# Nanobody substitutions against Lentilactobacillus HisIE

Target, from the histidine biosynthesis bifunctional protein HisIE: MVPTIVVDDKTDQVLMMAYVNEESYQLSLKTMQTWFWSRSRKELWHKGETSGNTQQIVAIQIDCDEDTLLMRVIPAGPACHTGHTSCFYRTVVDKNQEE

Starting nanobody: QVQLVESGGGLVQAGGSLRLSCAASESTFSEIIMGWFRQAPGPEREFVATISSSGGSTYYRNSVKGRFTISRDNAKNTVYLQMNNMKPEDTAVYYCAALKIPPGSRFAARVYWGQGTQVTVSS

In silico complex, binder last:
């Protein structure tokens, strides 16, 4: 099971991170859409199955240590269930805000 | 590099049938996953069907199950989409897609797309 970063292929914006196991990876390949493994629910999940906010895979990349995936996608809508384009919409620290 | 050329699109009346073909320029065609996607007037290209490299496994969008059949002929480097009992909502540009993943490769998988073929279903 590996962490997977999802990136908008057009904007380079990081959209979300989730986990992929062997089964969800094979489903992602077969459908060319993102599938994940939910650790909390212990089940496969097809991103956008209910909402229609699916993520069409354009490329899959692997990091130098081969333990993390990056999936470049064309999103059909917001990646975050809150309605935000990206799940990374809250700022904890911003080094450009010198305090 | 995979080049994909779709054919077989056109105008069909509701309830009718069409068969799409996609020819691939790829010497390792028997090792790649093939699929069909479509894009109606509107925002996104949607998944229709995929088929494993051997042809032994297929996967379909729920709205087309029982009406559409994906198949492949690895000797001819061709994938097909047989579309039966067509509905106006099936009207779209249909795209062939190929997912190439070298076995044991450190490099990422890549999806290749055809230019698309228009399918129009009149009511």
């Amino acid at each position: 099971m590996v962490p997977t970063i999802v990136v908008d292929d057009k904007t380079d914006q990081v959209l979300m991170m989730a986990y992929v196991n062997e089964e969800s990876y094979q489903l992602s390949l077969k459908t060319m859409q993102t599938w994940f493994w939910s650790r909390s629910r212990k089940e496969l999940w097809h991103k956008g199955e209910t909402s229609g906010n699916t993520q069409q895979i354009v490329a899959i990349q692997i990091d130098c240590d081969e333990d993390t995936l990056l999936m470049r996608v064309i999103p059909a809508g917001p990646a975050c269930h809150t309605g935000h384009t990206s799940c990374f919409y809250r700022t904890v620290v911003d080094k450009n805000q010198e305090e | 590099q995979v080049q994909l050329v779709e054919s077989g699109g056109g105008l069909v009346q509701a309830g009718g049938s069409l068969r799409l073909s996609c020819a691939a320029s790829e010497s390792t065609f028997s090792e790649i996953i093939m699929g069909w996607f479509r894009q109606a007037p509107g925002p996104e290209r949607e998944f229709v069907a995929t088929i494993s490299s051997s042809g032994g496994s297929t996967y379909y969008r729920n709205s087309v199950k029982g009406r559409f059949t994906i198949s492949r002929d690895n000797a001819k480097n061709t994938v097909y989409l047989q579309m039966n009992n067509m509905k106006p909502e099936d009207t779209a540009v249909y795209y062939c897609a190929a997912l190439k993943i070298p076995p044991g490769s450190r490099f990422a998988a890549r999806v290749y797309w055809g230019q698309g073929t228009q399918v129009t279903v009149s009511s």

The site combined a helix bearing target L29, K30 and T31, a loop with M32 and Q33, and a strand running from Q56 to I62. The binder's CDR1 and CDR2 met the helix, CDR3 paired with the strand, and framework side chains covered the loop. All structures and binding outcomes here were computed rather than measured. Numbering is sequential along each chain, and substitutions are always in the binder. The starting design was the first lead.

## 1. R110->F

Binder R110, in CDR3, only grazed target V58. The substitution was predicted to disfavor complex formation. The variant had no reliable pose, which the slight original contact did not explain.

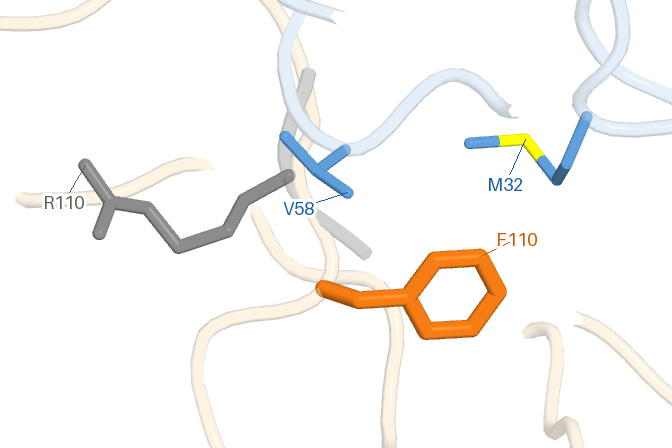
R110->F near target M32 and V58, with the old side chain gray, the new one orange and target residues blue. Each close-up shows one of several predicted models, with close polar atoms joined by dashes; only those that persist from model to model count as bonds in the text.

## 2. I33->L + Y59->W + V111->E

Binder I33 lay against target L29, and Y59 against target T31. Binder V111 contacted target M32, I57 and V58, pairing backbones with V58. The substitutions made for a worse predicted binder, with no dependable pose. A charge in the greasy surroundings of V111 was a plausible cause, though not an isolated one.

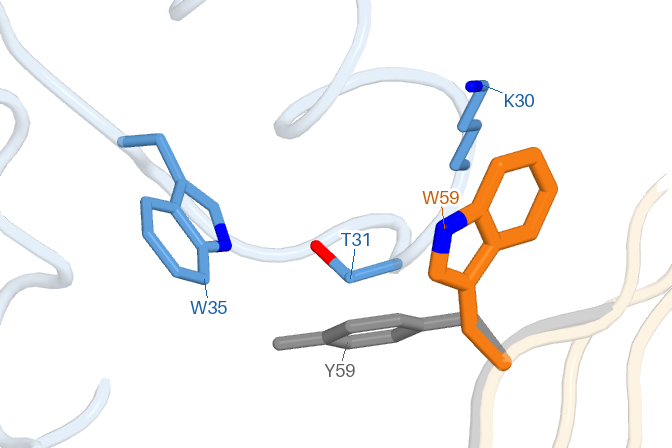
Y59->W near target K30, T31 and W35, overlaid on the earlier pose.

## 3. T50->I + A98->Q + A108->T

Binder T50, in CDR2, hydrogen-bonded to the target K30 backbone and rested on K30 and T31. In CDR3, A98 brushed target M32, and A108 brushed target I60 and Q61. The variant lost on predicted affinity, and its placement was uncertain. Isoleucine lacks threonine's hydroxyl, which may have mattered, as may the added bulk elsewhere.

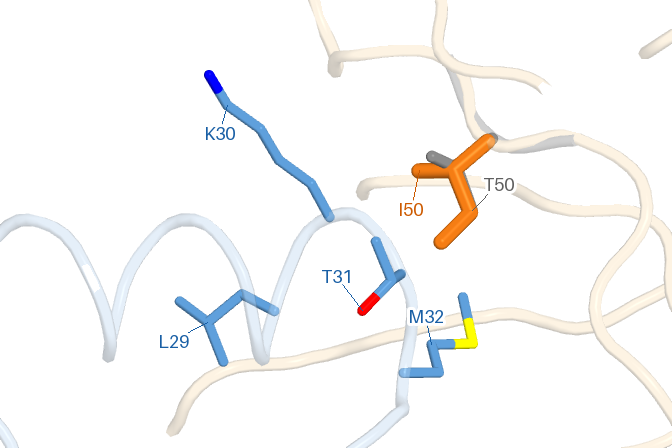
T50->I near target L29, K30, T31 and M32, overlaid on the earlier pose.

## 4. T50->S + F107->V + A108->V

Binder T50 bonded to the target K30 backbone, F107 had no consistent contact, and A108 skimmed target I60 and Q61. This combination likely won on binding in the prediction and became the current lead.

S50 kept the hydrogen bond with less packing, V107 lightly met target I60, Q61 and I62, and V108 grazed I60. In the framework, binder F37 and R45 gained contacts with target Q33, and E44 with target G52. The binder may have seated better overall, but no substitution could be credited alone.

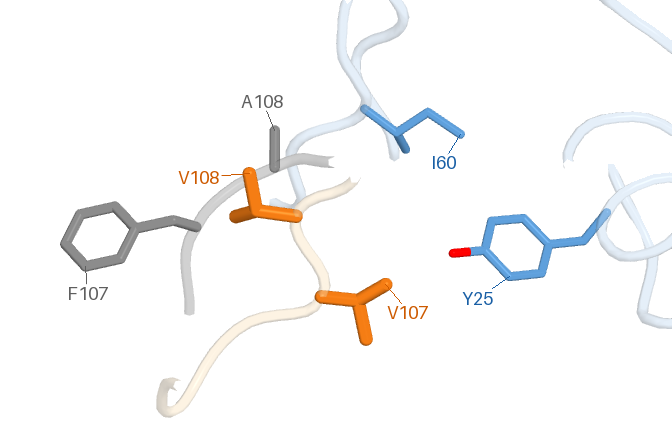
F107->V + A108->V near target Y25 and I60, with the old binder overlaid on the new pose.

## 5. S57->E

Binder S57, in CDR2, sat at the edge of target K30. Predicted affinity was roughly maintained, and the current lead stayed. Despite the complementary charge, E57 also only grazed K30, and binder E44 lost its contact with target G52.

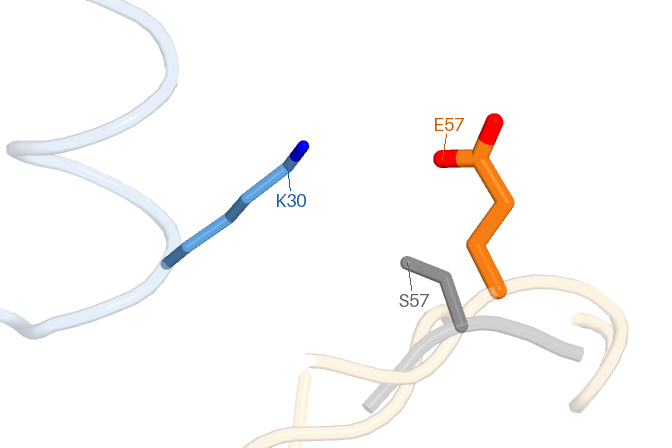
S57->E beside target K30.

## 6. Y59->F + L99->Y + A109->I

Binder Y59 rested on target L27 and T31, and L99 on target L29 and M32. Binder A109 lay against target I60 and paired with its backbone. The result was a large predicted affinity loss, without a credible pose. Larger side chains at 99 and 109 may have crowded the interface, though the missing hydroxyl at 59 could also have contributed.

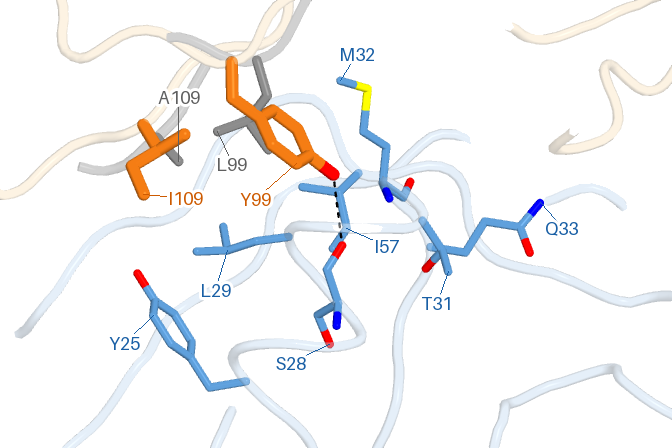
L99->Y + A109->I near target Y25, L29, M32 and I57.

## 7. G35->A + Y59->G + V107->T

Binder G35, in CDR1, just reached target M32, Y59 covered target L27 and T31, and V107 skimmed target I60 through I62. In the model, these substitutions seemed to strongly disfavor complex formation. No trustworthy pose emerged. Removing the tyrosine ring was the most drastic change and the likeliest cause.

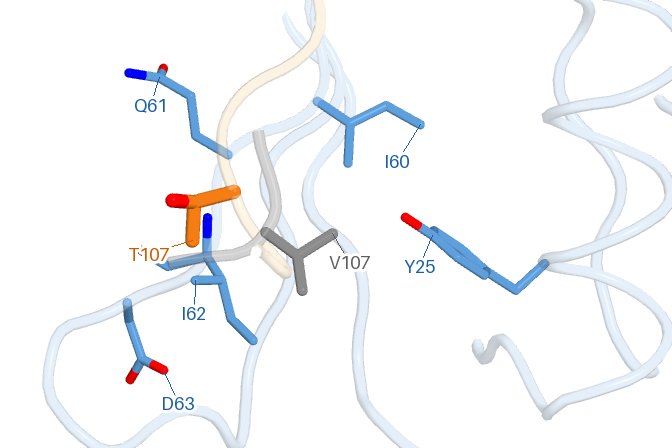
V107->T near target Y25, I60, Q61 and I62, overlaid on the earlier pose.

## 8. S50->T + Y59->S + R110->D

Binder S50 bonded to the target K30 backbone, Y59 lay on target L27 and T31, and R110 brushed target V58 and A59. The changes made for a much worse predicted binder that could not be placed reliably. The starting design had accommodated T50, so suspicion fell more on the lost ring or the charge reversal.

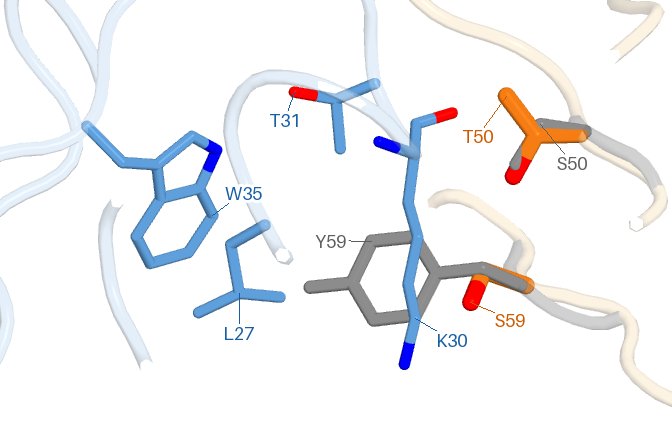
Y59->S + S50->T near target L27, K30, T31 and W35, overlaid on the earlier pose.

## 9. Y59->G

This variant changed only binder Y59, which contacted target L27 and T31. It lost heavily on predicted affinity and had no settled pose. The tyrosine probably anchored CDR2 on the helix, and its removal was enough to account for variant 7.

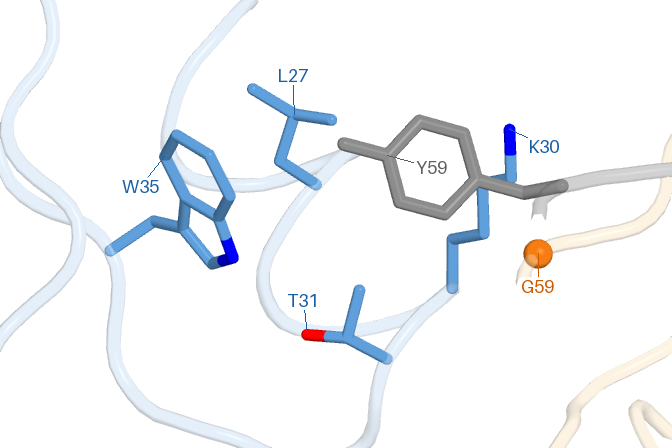
Y59->G near target L27, K30, T31 and W35.

## 10. S105->N + V108->S

In CDR3, binder S105 had no lasting contact and V108 grazed target I60. The pair likely lost on binding in the prediction. N105 stayed clear of the target, S108 still grazed I60, and binder F37 lost its packing on target Q33. A polar side chain may have suited I60 less well than valine.

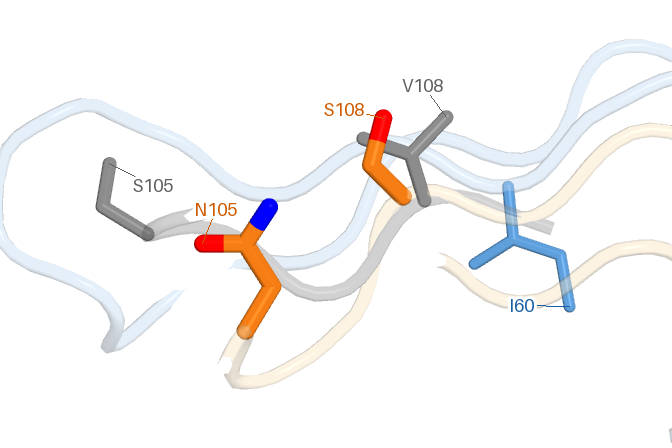
V108->S + S105->N near target I60.

## 11. I101->Q

Binder I101, in CDR3, made no regular contact. Predicted affinity increased, and the variant became the current lead. Q101 lightly touched target Y25 and L29. Those contacts were too slight to explain much, but glutamine may have suited a partly exposed position better.

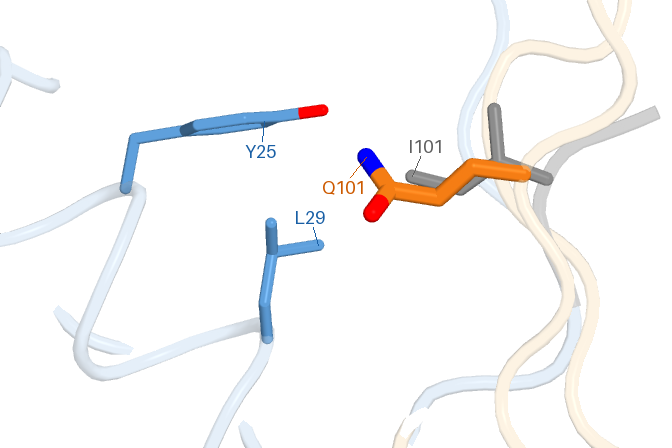
I101->Q near target Y25 and L29.

## 12. I32->L + S57->E

Binder I32, in CDR1, had no steady partner, while S57 brushed target K30. The variant gave a predicted affinity gain and became the current lead.

L32 remained off the target, but E57 now formed a salt bridge with K30. Since S57->E had been neutral in variant 5, L32 or the inherited Q101 may have helped position it. L32 could also have contributed independently.

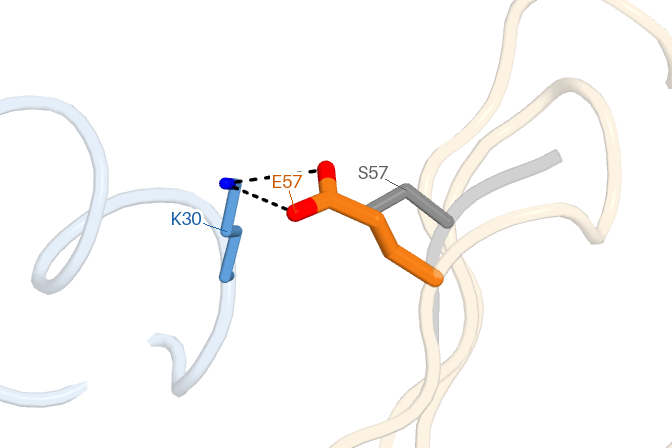
S57->E beside target K30.

## 13. S50->T + V107->W + V108->A

In the current lead, binder S50 bonded to the target K30 backbone and V107 skimmed target A59 through Q61. Binder V108 now paired backbones with target I60 and lay against I60 and I62. The substitutions were predicted to strongly disfavor complex formation.

T50 kept its bond and added target T31. W107 reached target Y25, I62 and L69, and it joined binder Q101 and R106 in hydrogen-bonding to Y25. However, A108 lost the backbone pairing with I60, and R106 lost its own with target I62. CDR3 had apparently traded strand pairing for less useful contacts.

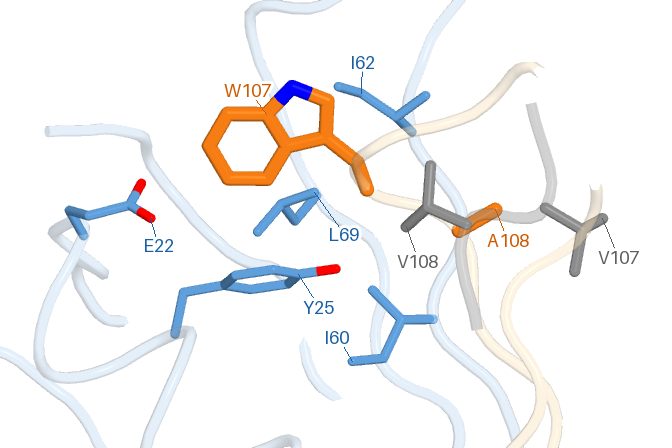
V107->W + V108->A near target Y25, I60, I62 and L69, with the old binder overlaid on the new pose.

## 14. L99->I + R106->I

Binder L99 contacted target L29 and M32, while R106 paired backbones with target I62 and rested on C64. The pair made for a far worse predicted binder. I99 kept both partners, but I106 only skimmed target I60 through I62. The lost backbone bond was a plausible cause, although a poorer fit at 99 remained possible.

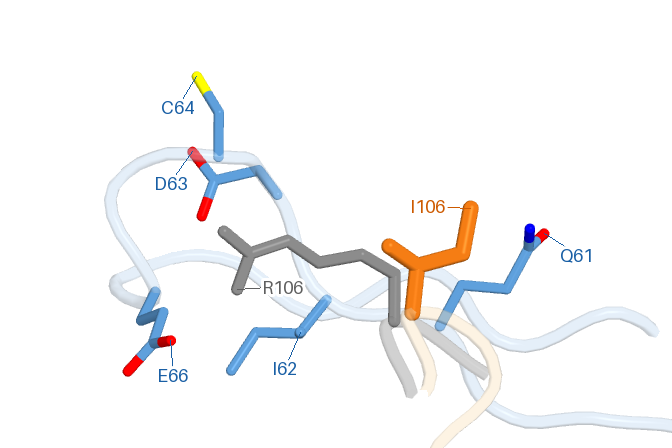
R106->I near target Q61, I62, C64 and E66.

## 15. S50->D + L99->I

Binder S50 bonded to the target K30 backbone, and L99 sat on target L29 and M32. The variant lost badly on predicted affinity, with no reliable pose. Aspartate cannot readily donate a hydrogen bond to a backbone carbonyl, which may have hurt. L99->I, shared with variant 14, was also suspect.

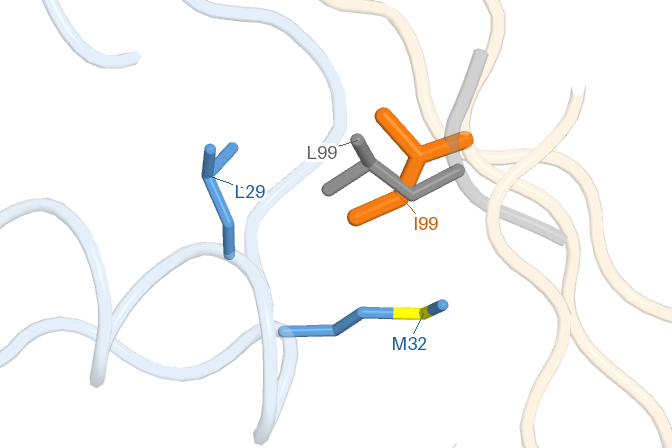
L99->I near target L29 and M32.

## 16. I33->Q + R106->W

Binder I33 leaned on target L29, and R106 met the target I62 backbone and C64. The pair likely lost on binding in the prediction. Binder Q33 hydrogen-bonded to the L29 backbone, and W106 kept the I62 pairing without the C64 contact. Binder E44 also lost target A76. The new polar bond may not have repaid the lost packing.

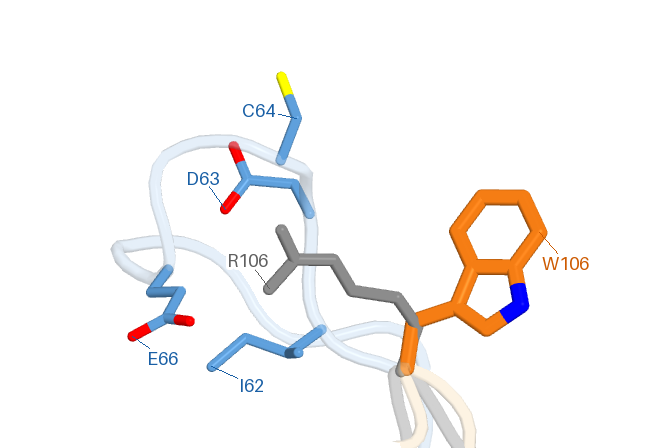
R106->W near target I62, D63, C64 and E66.

## 17. I33->V + G56->D + P102->D

Binder I33 rested on target L29, while G56 in CDR2 and P102 in CDR3 had no consistent contacts. Predicted affinity increased, and the variant became the current lead.

V33 lay against target K30 and M32 instead, and binder F47 gained packing on target Q33. Neither aspartate engaged the target. The smaller valine may have fitted the end of the helix better, but its effect was not isolated.

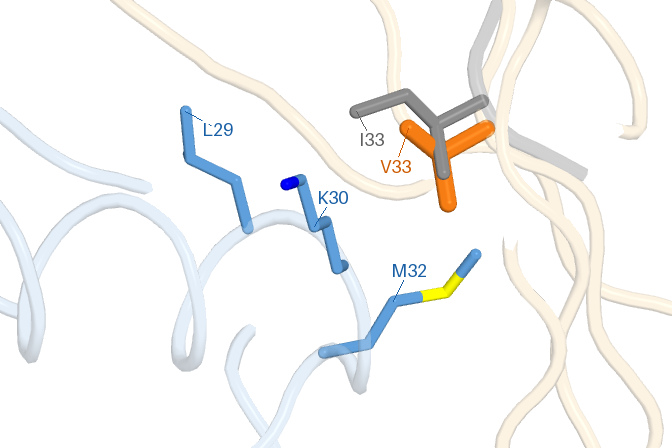
I33->V near target L29, K30 and M32.

## The resulting design

Variant 17 was the best overall, with a confidently modelled interface and far better predicted binding than the start. It carried I32->L + I33->V + T50->S + G56->D + S57->E + I101->Q + P102->D + F107->V + A108->V.

Final sequence: QVQLVESGGGLVQAGGSLRLSCAASESTFSELVMGWFRQAPGPEREFVASISSSGDETYYRNSVKGRFTISRDNAKNTVYLQMNNMKPEDTAVYYCAALKQDPGSRVVARVYWGQGTQVTVSS

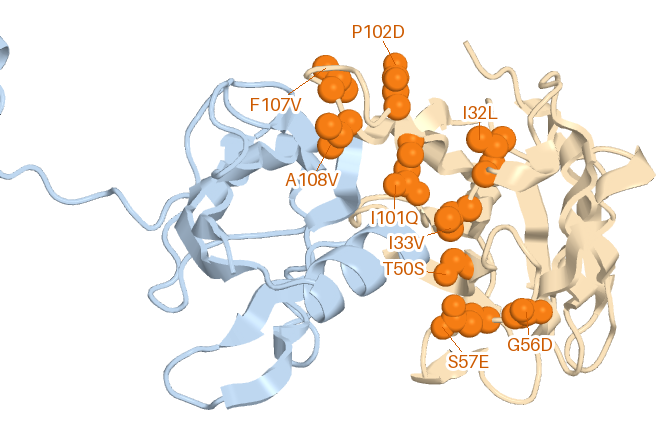
The final complex, with the target pale blue, the binder pale orange and side chains that differ from the start as orange spheres.

## What the target wanted

At the helix, the predictions favored binder Y59 over target L27, K30 and T31, a small hydroxyl at 50 for the K30 backbone, and glutamate at 57 where it could reach the K30 charge. Target M32 was surrounded by nonpolar binder V33, F37, A97, L99 and V111. Framework F47 covered target T31 and Q33, and W113 met target Q56.

Along the strand, they favored backbone pairing from binder R106 to target I62, V108 and A109 to I60, and V111 to V58, with compact nonpolar side chains at 107, 108, 109 and 111. Glutamine was preferred to isoleucine at the peripheral binder position 101.

The clearest changes to avoid were stripping the side chain from binder Y59 and replacing R110 with phenylalanine. Evidence from combined substitutions also argued against altering L99, placing charge at 50 or 111, and adding CDR3 bulk at the expense of strand pairing.